# Nanobody substitutions against a DUF3293 domain-containing protein

The target was the DUF3293 domain-containing protein from Aeromicrobium wangtongii.

Target sequence: MSEDLLREYERTRYVVLDDLGIARADVGIGEVSDAIDAILADYGAASGVFITGWNPRSVLLDQDSNDDANARLEVDLDQAGSVILPHIGVGYESEWEPEHGFFALDLAEAEAVELATAYGQNAIVIVERGRPARLVLTPVMNP

Starting nanobody, numbered sequentially along the chain: EVQLVESGGGVVQPGGSLRLSCVASRIILGLFFMAWYRQTPGNQRDWLATIFSGGRTEYADSVKGRFTVSRDNAKNTVYLQMNSLRPEDTALYYCRDLILNYWGQGTLVTVSS

Predicted structure:
């Protein structure tokens, strides 16, 4: 992974939204978020995964293409049995549009990587209760 | 219509202070995730400061220690307190709702003797 791309991930906020689109909690890579941990505890979940279908390979696509990808991803996550919450990834050092996605509860890491790979995503972010959020690269980065 | 309106810009001497305000419409209730940027002619907007959902803040190295972002949720307002201003802080200052990706119109800050 290039140094620039890693820096972009490290300077992204991973935000969980409520049903009204208001931020409930956020976390950055390497951080422990008490608010994210509280959300996991409320659902009885041990972990959650920030995952999106937007902008595969970090290439900007139009909103309709991105929304279509997320609609498919939502079905896939539901079929995997995960409770999903609305998510937005925000890179505030740049003017990039916020990326919409999902915070999928108790989705196994291997399954999350497979799904992200199918959607051309370079990485996902995994949160385990009480532990720092971690960036997990997919084979899209290292084919 | 969703709107962000910046105010408080003006002309100030080096070493001076200004406080910028960003007032959001009720539709932009994502005040938990607001940021300030600035722009000089011919350049991209530079990120300055962000205030997050829990009230935590982050700052660009260029302004850390001199600028403070804060908010008053009752007034739907985010503030940027700018101290120890320098001529290189001269710019058009924007607020941005990071969730909805809305920008204000900008307010001009000029630092000159």
């Amino acid at each position: 992974m290039s140094e620039d791309l890693l820096r972009e991930y490290e300077r992204t906020r991973y935000v969980v939204l409520d049903d009204l689109g208001i931020a409930r909690a956020d976390v950055g890579i390497g951080e422990v978020s008490d608010a994210i941990d509280a959300i996991l505890a409320d659902y009885g979940a041990a972990s959650g995964v920030f995952i999106t279908g937007w902008n595969p390979r970090s290439v900007l696509l139009d909103q309709d293409s991105n929304d279509d990808a997320n609609a498919r991803l939502e079905v896939d996550l539901d079929q995997a049995g995960s409770v999903i919450l609305p998510h937005i990834g925000v890179g505030y050092e740049s003017e990039w549009e916020p990326e919409h996605g999902f915070f999928a509860l108790d989705l196994a890491e291997a399954e999350a990587v497979e799904l992200a790979t199918a959607y051309g995503q370079n990485a996902i972010v995994i949160v385990e209760r009480g532990r720092p959020a971690r960036l997990v690269l997919t084979p899209v980065m290292n084919p | 219509e969703v709107q962000l309106v910046e105010s408080g810009g003006g002309v100030v001497q080096p070493g001076g202070s200004l406080r910028l305000s960003c007032v959001a419409s009720r539709i932009i209730l994502g005040l938990f995730f607001m940021a300030w940027y600035r722009q000089t002619p011919g350049n991209q907007r530079d990120w300055l400061a962000t205030i997050f959902s829990g009230g935590r803040t982050e700052y660009a190295d260029s302004v850390k220690g001199r600028f403070t972002v804060s908010r008053d949720n009752a007034k739907n307002t985010v503030y940027l307190q700018m101290n120890s201003l320098r001529p290189e802080d001269t710019a058009l200052y924007y607020c941005r709702d990071l969730i909805l990706n809305y920008w204000g119109q900008g307010t001009l800050v000029t630092v000159s003797s």

All structures and all effects of substitutions were inferred from computational predictions, not measured.

## CDR3 and CDR1

The L98F variant's predicted engagement with the target faded. In CDR3 of the starting design, Leu98 rested against target Val90 and Tyr92. With phenylalanine there, the nanobody could not be placed reliably, so its new contacts were unknown. The larger, stiffer ring may have suited this hydrophobic patch less well. Leu98 stayed.

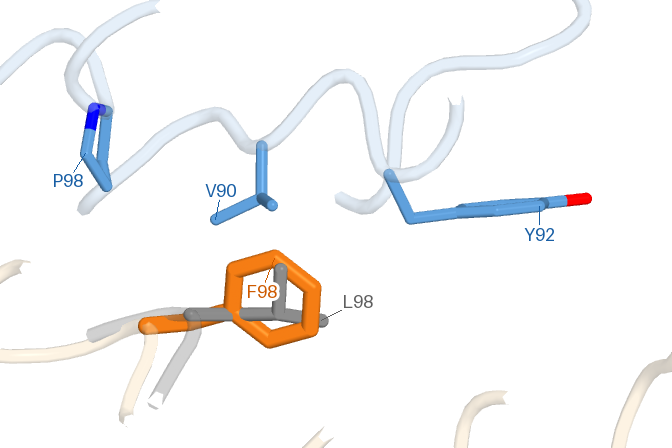
L98F beside target Val90, Tyr92 and Pro98, with the old side chain in gray, the new one in orange and target residues in blue. Each close-up shows one of several predicted models, with close polar atoms joined by dashes; the discussion ignores those that don't recur across predictions.

Next came F32Y in CDR1, which improved predicted binding. Phe32 had only grazed target Ala23, whereas Tyr32 lay against Ala23, Ala25 and Asp26 and hydrogen-bonded to Asp26. The added hydroxyl probably gave the ring a polar anchor, settling it over the small alanine side chains. This design became the incumbent.

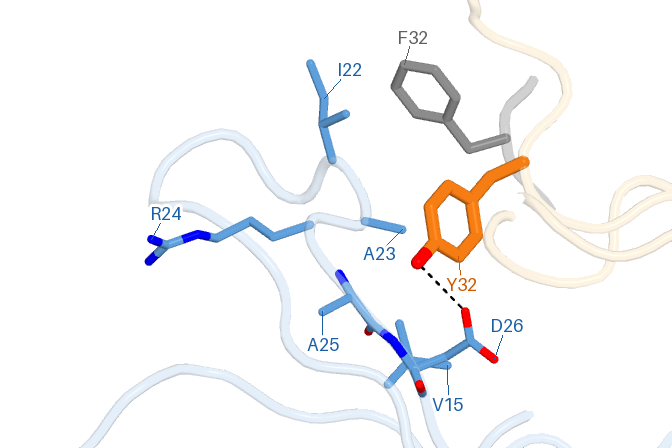
F32Y beside target Ala23, Ala25 and Asp26.

Against the incumbent, R96G was predicted to bind far more weakly. Arg96 in CDR3 had hydrogen-bonded to the backbone of target Ser94 and Trp96 and leaned on Glu95. The glycine design had no dependable binding arrangement. Arginine's reach and hydrogen-bond donors suit exposed backbone carbonyls, and removing them plausibly released this target loop. Arg96 was retained.

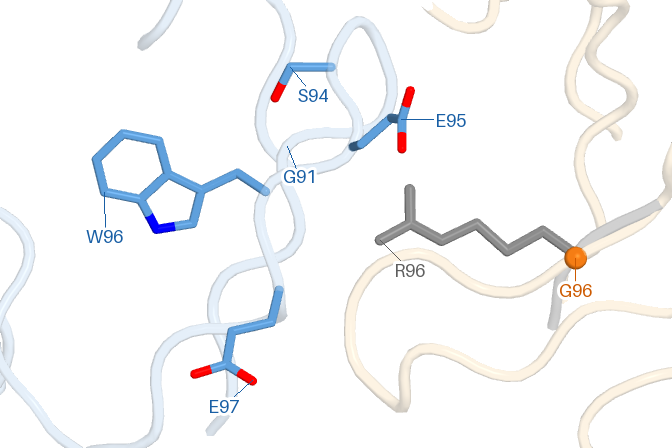
R96G laid onto the earlier design's pose, near target Ser94, Glu95 and Trp96.

With L29F+F52L, modelled engagement intensified. Position 29 in CDR1 made no consistent target contact as either leucine or phenylalanine. In CDR2, Phe52 had touched target Arg13 and Tyr92, while Leu52 kept only Arg13. These contacts did not explain the gain, and neither substitution could be credited alone. Both joined F32Y in the incumbent.

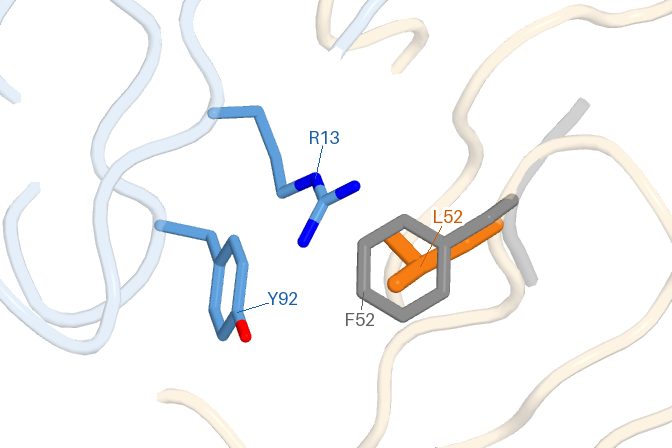
F52L beside target Arg13 and Tyr92.

## The surface around target Tyr92 and Arg13

The CDR2 pair T50S+L52D greatly worsened predicted binding. Thr50 had sat against target Tyr92 and Leu52 against target Arg13, but the new design yielded no trustworthy placement. Both substitutions removed nonpolar surface, which may have mattered more than any attraction between aspartate and arginine. This design could not separate their effects, and it was dropped.

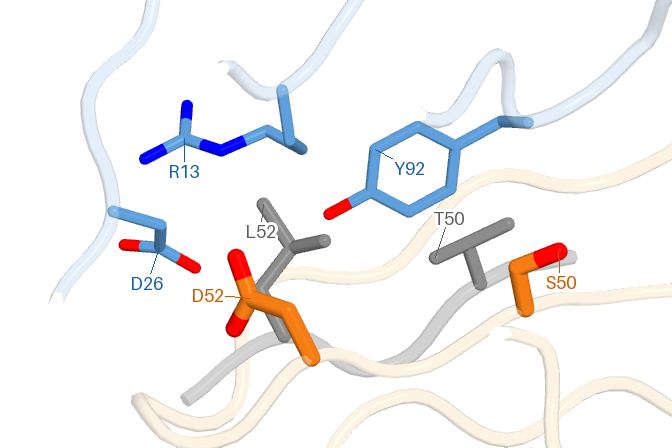
T50S+L52D near target Arg13, Asp26 and Tyr92.

Compared with the incumbent, E58N+L98P came out far weaker in the prediction. In CDR2, Asn58 preserved the hydrogen bond from Glu58 to target Tyr92 but not its packing. In CDR3, Pro98 only skimmed target Val90 and Tyr92, where leucine had packed, and brushed the target's own Pro98.

Elsewhere, binder Ser53 lost its hydrogen bond to target Asp26, Arg96 its bond to the target Glu95 backbone, and Ile99 its contact with target Val15. Proline may have distorted CDR3, although either substitution could have caused the decline.

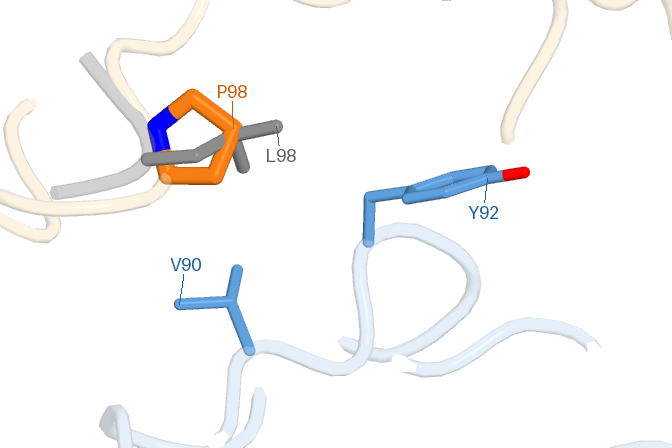
L98P beside target Val90 and Tyr92.

With T50S alone, computed engagement faded. Ser50 still met target Tyr92, as threonine had, but binder Tyr32 lost its hold on target Ala23 and Asp26, and binder Glu58 came near the like charge of target Glu31. Threonine's methyl group may have helped seat the nanobody in a way that mattered beyond CDR2. Thr50 stayed.

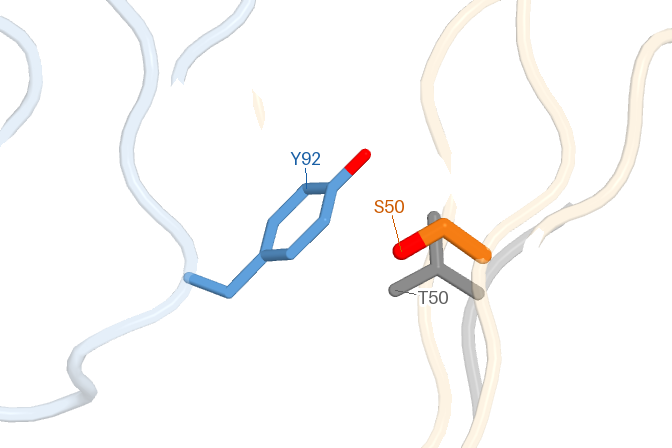
T50S beside target Tyr92.

Then came F33L in CDR1, which improved predicted binding. Phe33 had spanned target Arg13, Val15 and Asp26, while Leu33 contacted only Arg13. Binder Arg96 also lost a hydrogen bond to the backbone of target Glu95. The contacts did not account for the gain, though a smaller hydrophobic side chain may have fitted more easily against the target's strands. F33L was carried forward with L29F, F32Y and F52L.

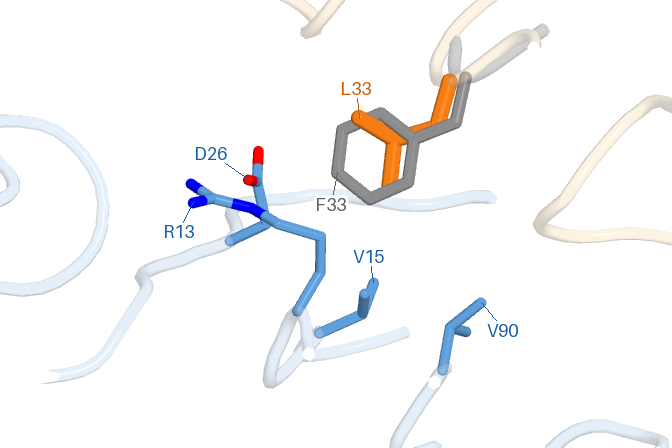
F33L among target Arg13, Val15, Asp26 and Val90.

Set against this new incumbent, T50M was predicted to bind far more weakly. Met50 maintained the packing on target Tyr92, and binder Ser53 gained a backbone hydrogen bond to target Asp26. Binder Tyr32, however, lost both its packing and its hydrogen bonding with that aspartate. Since smaller serine and longer methionine each disturbed Tyr32, position 50 appeared to need threonine's particular size and shape.

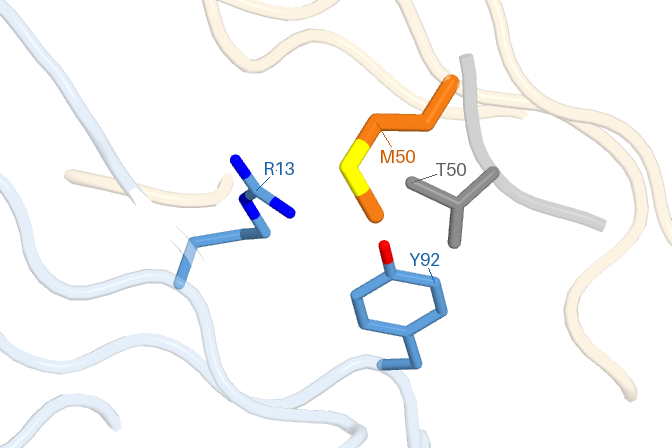
T50M beside target Arg13 and Tyr92.

## The target's strands and their edges

The Y32I+R56K variant's expected engagement declined. Ile32 merely brushed target Ala23, giving up tyrosine's packing and its hydrogen bonds to the side chain and backbone of target Asp26, although binder Leu33 now touched that residue. In CDR2, Arg56 had formed a salt bridge with target Glu31 while lying close to the positive target Arg13. Lys56 escaped that repulsion but scarcely reached Glu31. Either lost polar anchor could have explained the result.

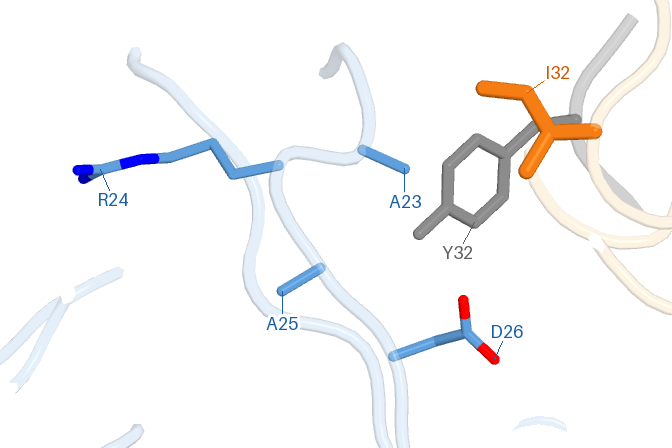
Y32I beside target Ala23, Ala25 and Asp26.

L52D, taken by itself, worsened predicted binding. Where Leu52 had rested on target Arg13, Asp52 sat near the negative charge of target Asp26. Binder Ser53 lost its hydrogen bond to Asp26, and a new salt bridge from binder Glu58 to target Arg11 did not compensate. Lost packing and charge repulsion were likely causes: a nearby arginine does not guarantee a good site for an acid.

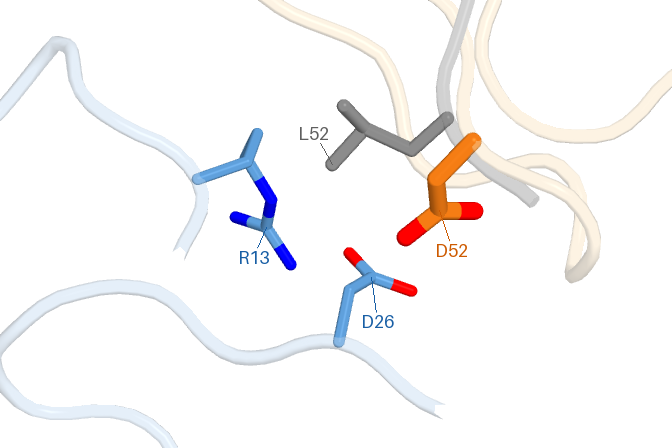
L52D near target Arg13 and Asp26.

Relative to the incumbent, L52F+L98F was far weaker in modelled binding. Phe52 touched target Tyr92 as well as Arg13, and Phe98 kept leucine's contacts with target Val90 and Tyr92. Framework Tyr37 of the binder gained a hydrogen bond to the target Ser94 backbone, while binder Ile99 left target Ile88. The bulky rings may have crowded Tyr92, consistent with the earlier decline for L98F alone. Both leucines stayed.

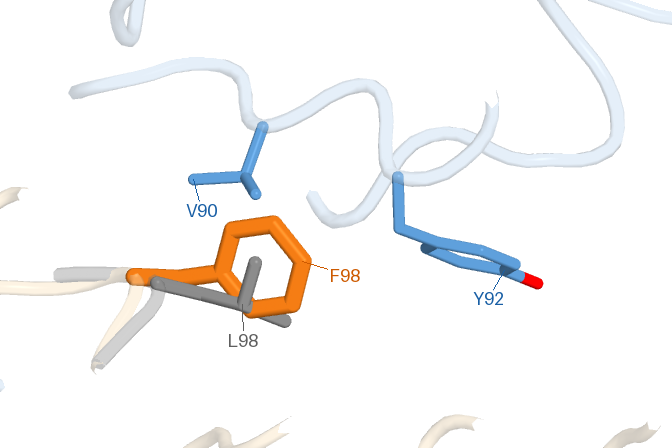
L98F beside target Val90 and Tyr92.

With S53D+I99V, predicted engagement remained about steady. In CDR2, Asp53 gave up serine's hydrogen bond to target Asp26 and found no regular partner. In CDR3, Ile99 had covered target Val15, Ala23 and Ile88, while the shorter Val99 reached only Ile88. The lost contacts seemed dispensable here, unless the substitutions had offsetting effects. The incumbent was unchanged.

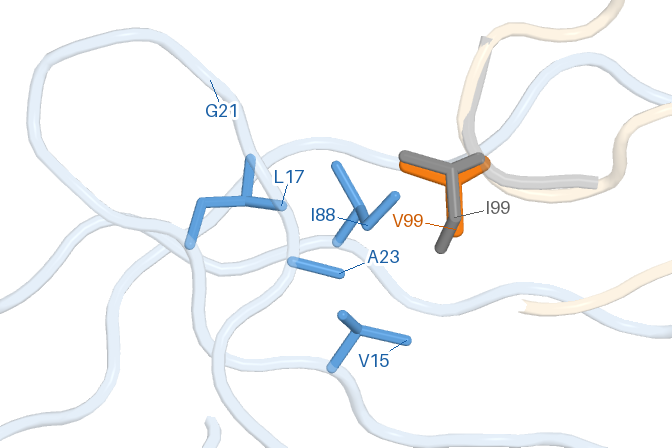
I99V near target Val15, Ala23 and Ile88.

S53P followed, and it worsened computed binding. Pro53 made only glancing contact with target Asp26, to which serine had hydrogen-bonded. Because the preceding design had lost that bond at no evident cost, proline's restricted backbone and missing amide hydrogen offered a likelier explanation than the missing hydroxyl alone. Ser53 was kept.

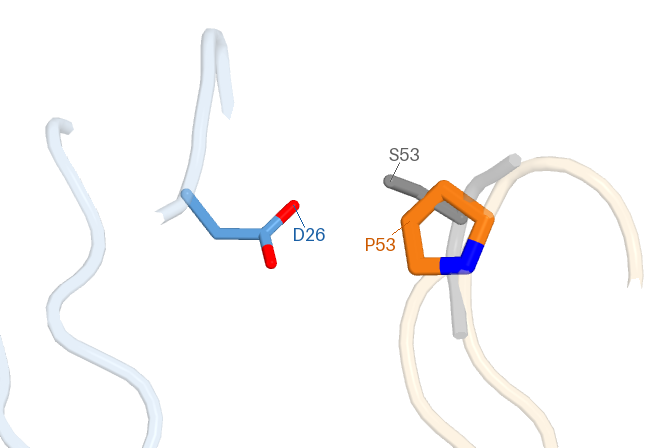
S53P beside target Asp26.

## Polar contacts across the interface

Y32H+R96H was predicted to be a far weaker binder than the incumbent. His32 only grazed target Ile22, abandoning tyrosine's site on Ala23, Ala25 and Asp26. His96 had no stable contact in place of arginine's bonds to the target Ser94 and Trp96 backbone.

The nanobody shifted, and its framework Arg45 lost its salt bridge, backbone hydrogen bond and packing with target Glu95. New packing of binder Tyr37 on target Tyr92 and a salt bridge from binder Glu58 to target Arg13 did not make up the difference. Histidine was perhaps too short for either role, though the effects were not separated.

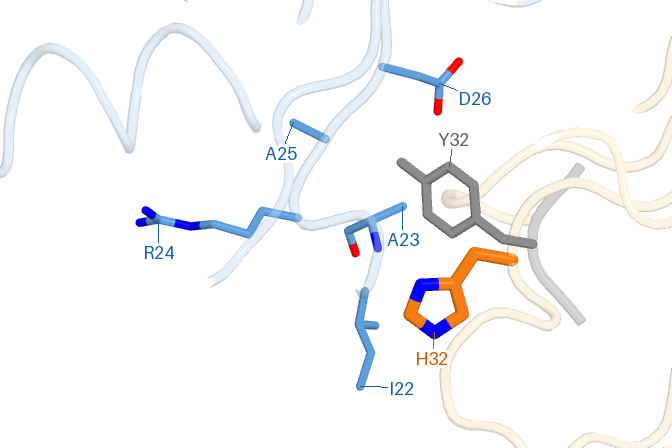
Y32H near target Ile22, Ala23, Ala25 and Asp26.

The E58N variant's modelled engagement faded sharply. Asn58 hydrogen-bonded to target Tyr92 just as Glu58 had, and it removed a like-charge approach to target Glu31, so the contacts did not explain the loss. Glutamate's length, or its charge in the vicinity of target Arg11 and Arg13, may have mattered. The result also cautioned against blaming the earlier E58N+L98P decline solely on proline.

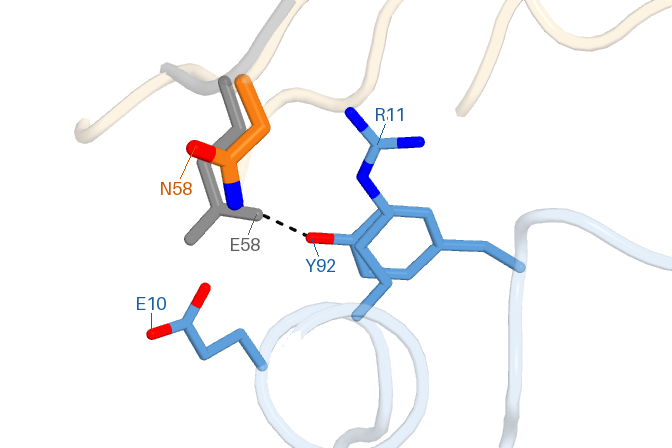
E58N near target Glu10, Arg11 and Tyr92.

Next was E58L+N101G, which greatly worsened predicted binding. Leu58 replaced the hydrogen bond to target Tyr92 with nonpolar contact. In CDR3, Asn101 had lain against target Glu97 and Pro98, whereas Gly101 hardly reached Pro98. Binder Trp47 and Thr50 also parted from target Arg11 and Tyr92, respectively. Losing glutamate may again have been costly, but a looser CDR3 could have contributed. Neither substitution was kept.

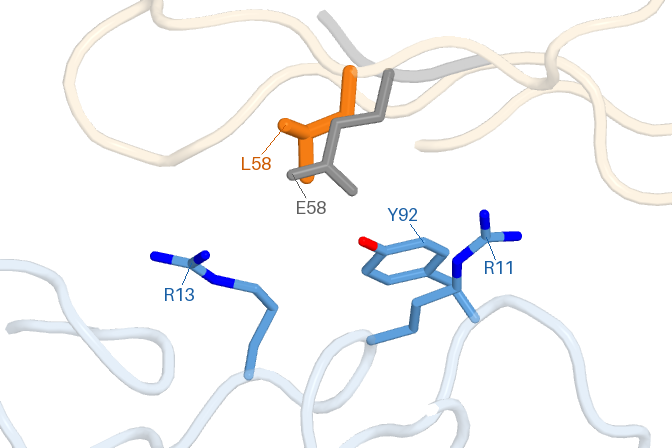
E58L near target Arg11, Arg13 and Tyr92.

Against the incumbent, L33D was far weaker in predicted binding. Leu33 had packed against target Arg13, and the aspartate design could not be positioned with confidence. A carboxylate probably suited this site poorly, since the original phenylalanine had also touched the target's nonpolar Val15 and acidic Asp26. Leu33 remained.

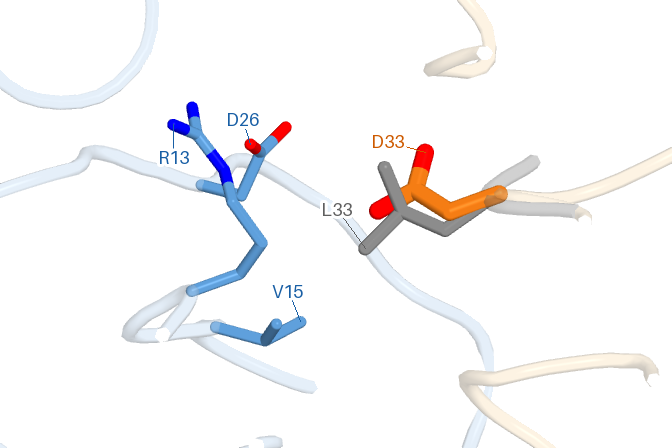
L33D laid onto the earlier design's pose, near target Arg13, Val15 and Asp26.

## The whole interface

The best design overall was L29F+F32Y+F33L+F52L, predicted to bind far better than the starting nanobody and with a confidently modelled interface. In this structure, binder Phe29 rested on target Ile22, although its individual contribution was never isolated.

Final sequence: EVQLVESGGGVVQPGGSLRLSCVASRIIFGLYLMAWYRQTPGNQRDWLATILSGGRTEYADSVKGRFTVSRDNAKNTVYLQMNSLRPEDTALYYCRDLILNYWGQGTLVTVSS

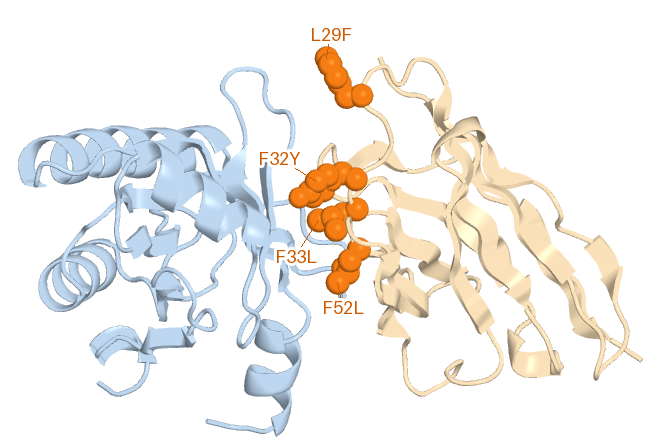
The final complex, with the target in pale blue, the binder in pale orange and side chains that differ from the start as orange spheres.

The predictions favored a binder with well-placed polar anchors: Tyr32 lying over target Ala23 and Ala25 while bonding to Asp26, Arg96 reaching the backbone of target Ser94 and Trp96, and Glu58 beside target Tyr92. Between these, they favored moderately sized side chains, with leucines at 33 and probably 52 against target Arg13, Leu98 on target Val90 and Tyr92, and Thr50 on Tyr92. The binder's framework residues Tyr37, Arg45, Trp47 and Trp103 lined the target loop from Tyr92 to Glu95 but were never varied.

The predictions disfavored aspartate at binder positions 33 and 52, phenylalanine at 98, proline at 53, serine or methionine at 50, and the replacements tried for Glu58 and Arg96. Positions 53 and 99 tolerated aspartate and valine when changed together. Overall, fit and intact polar anchors appeared to matter more than added bulk.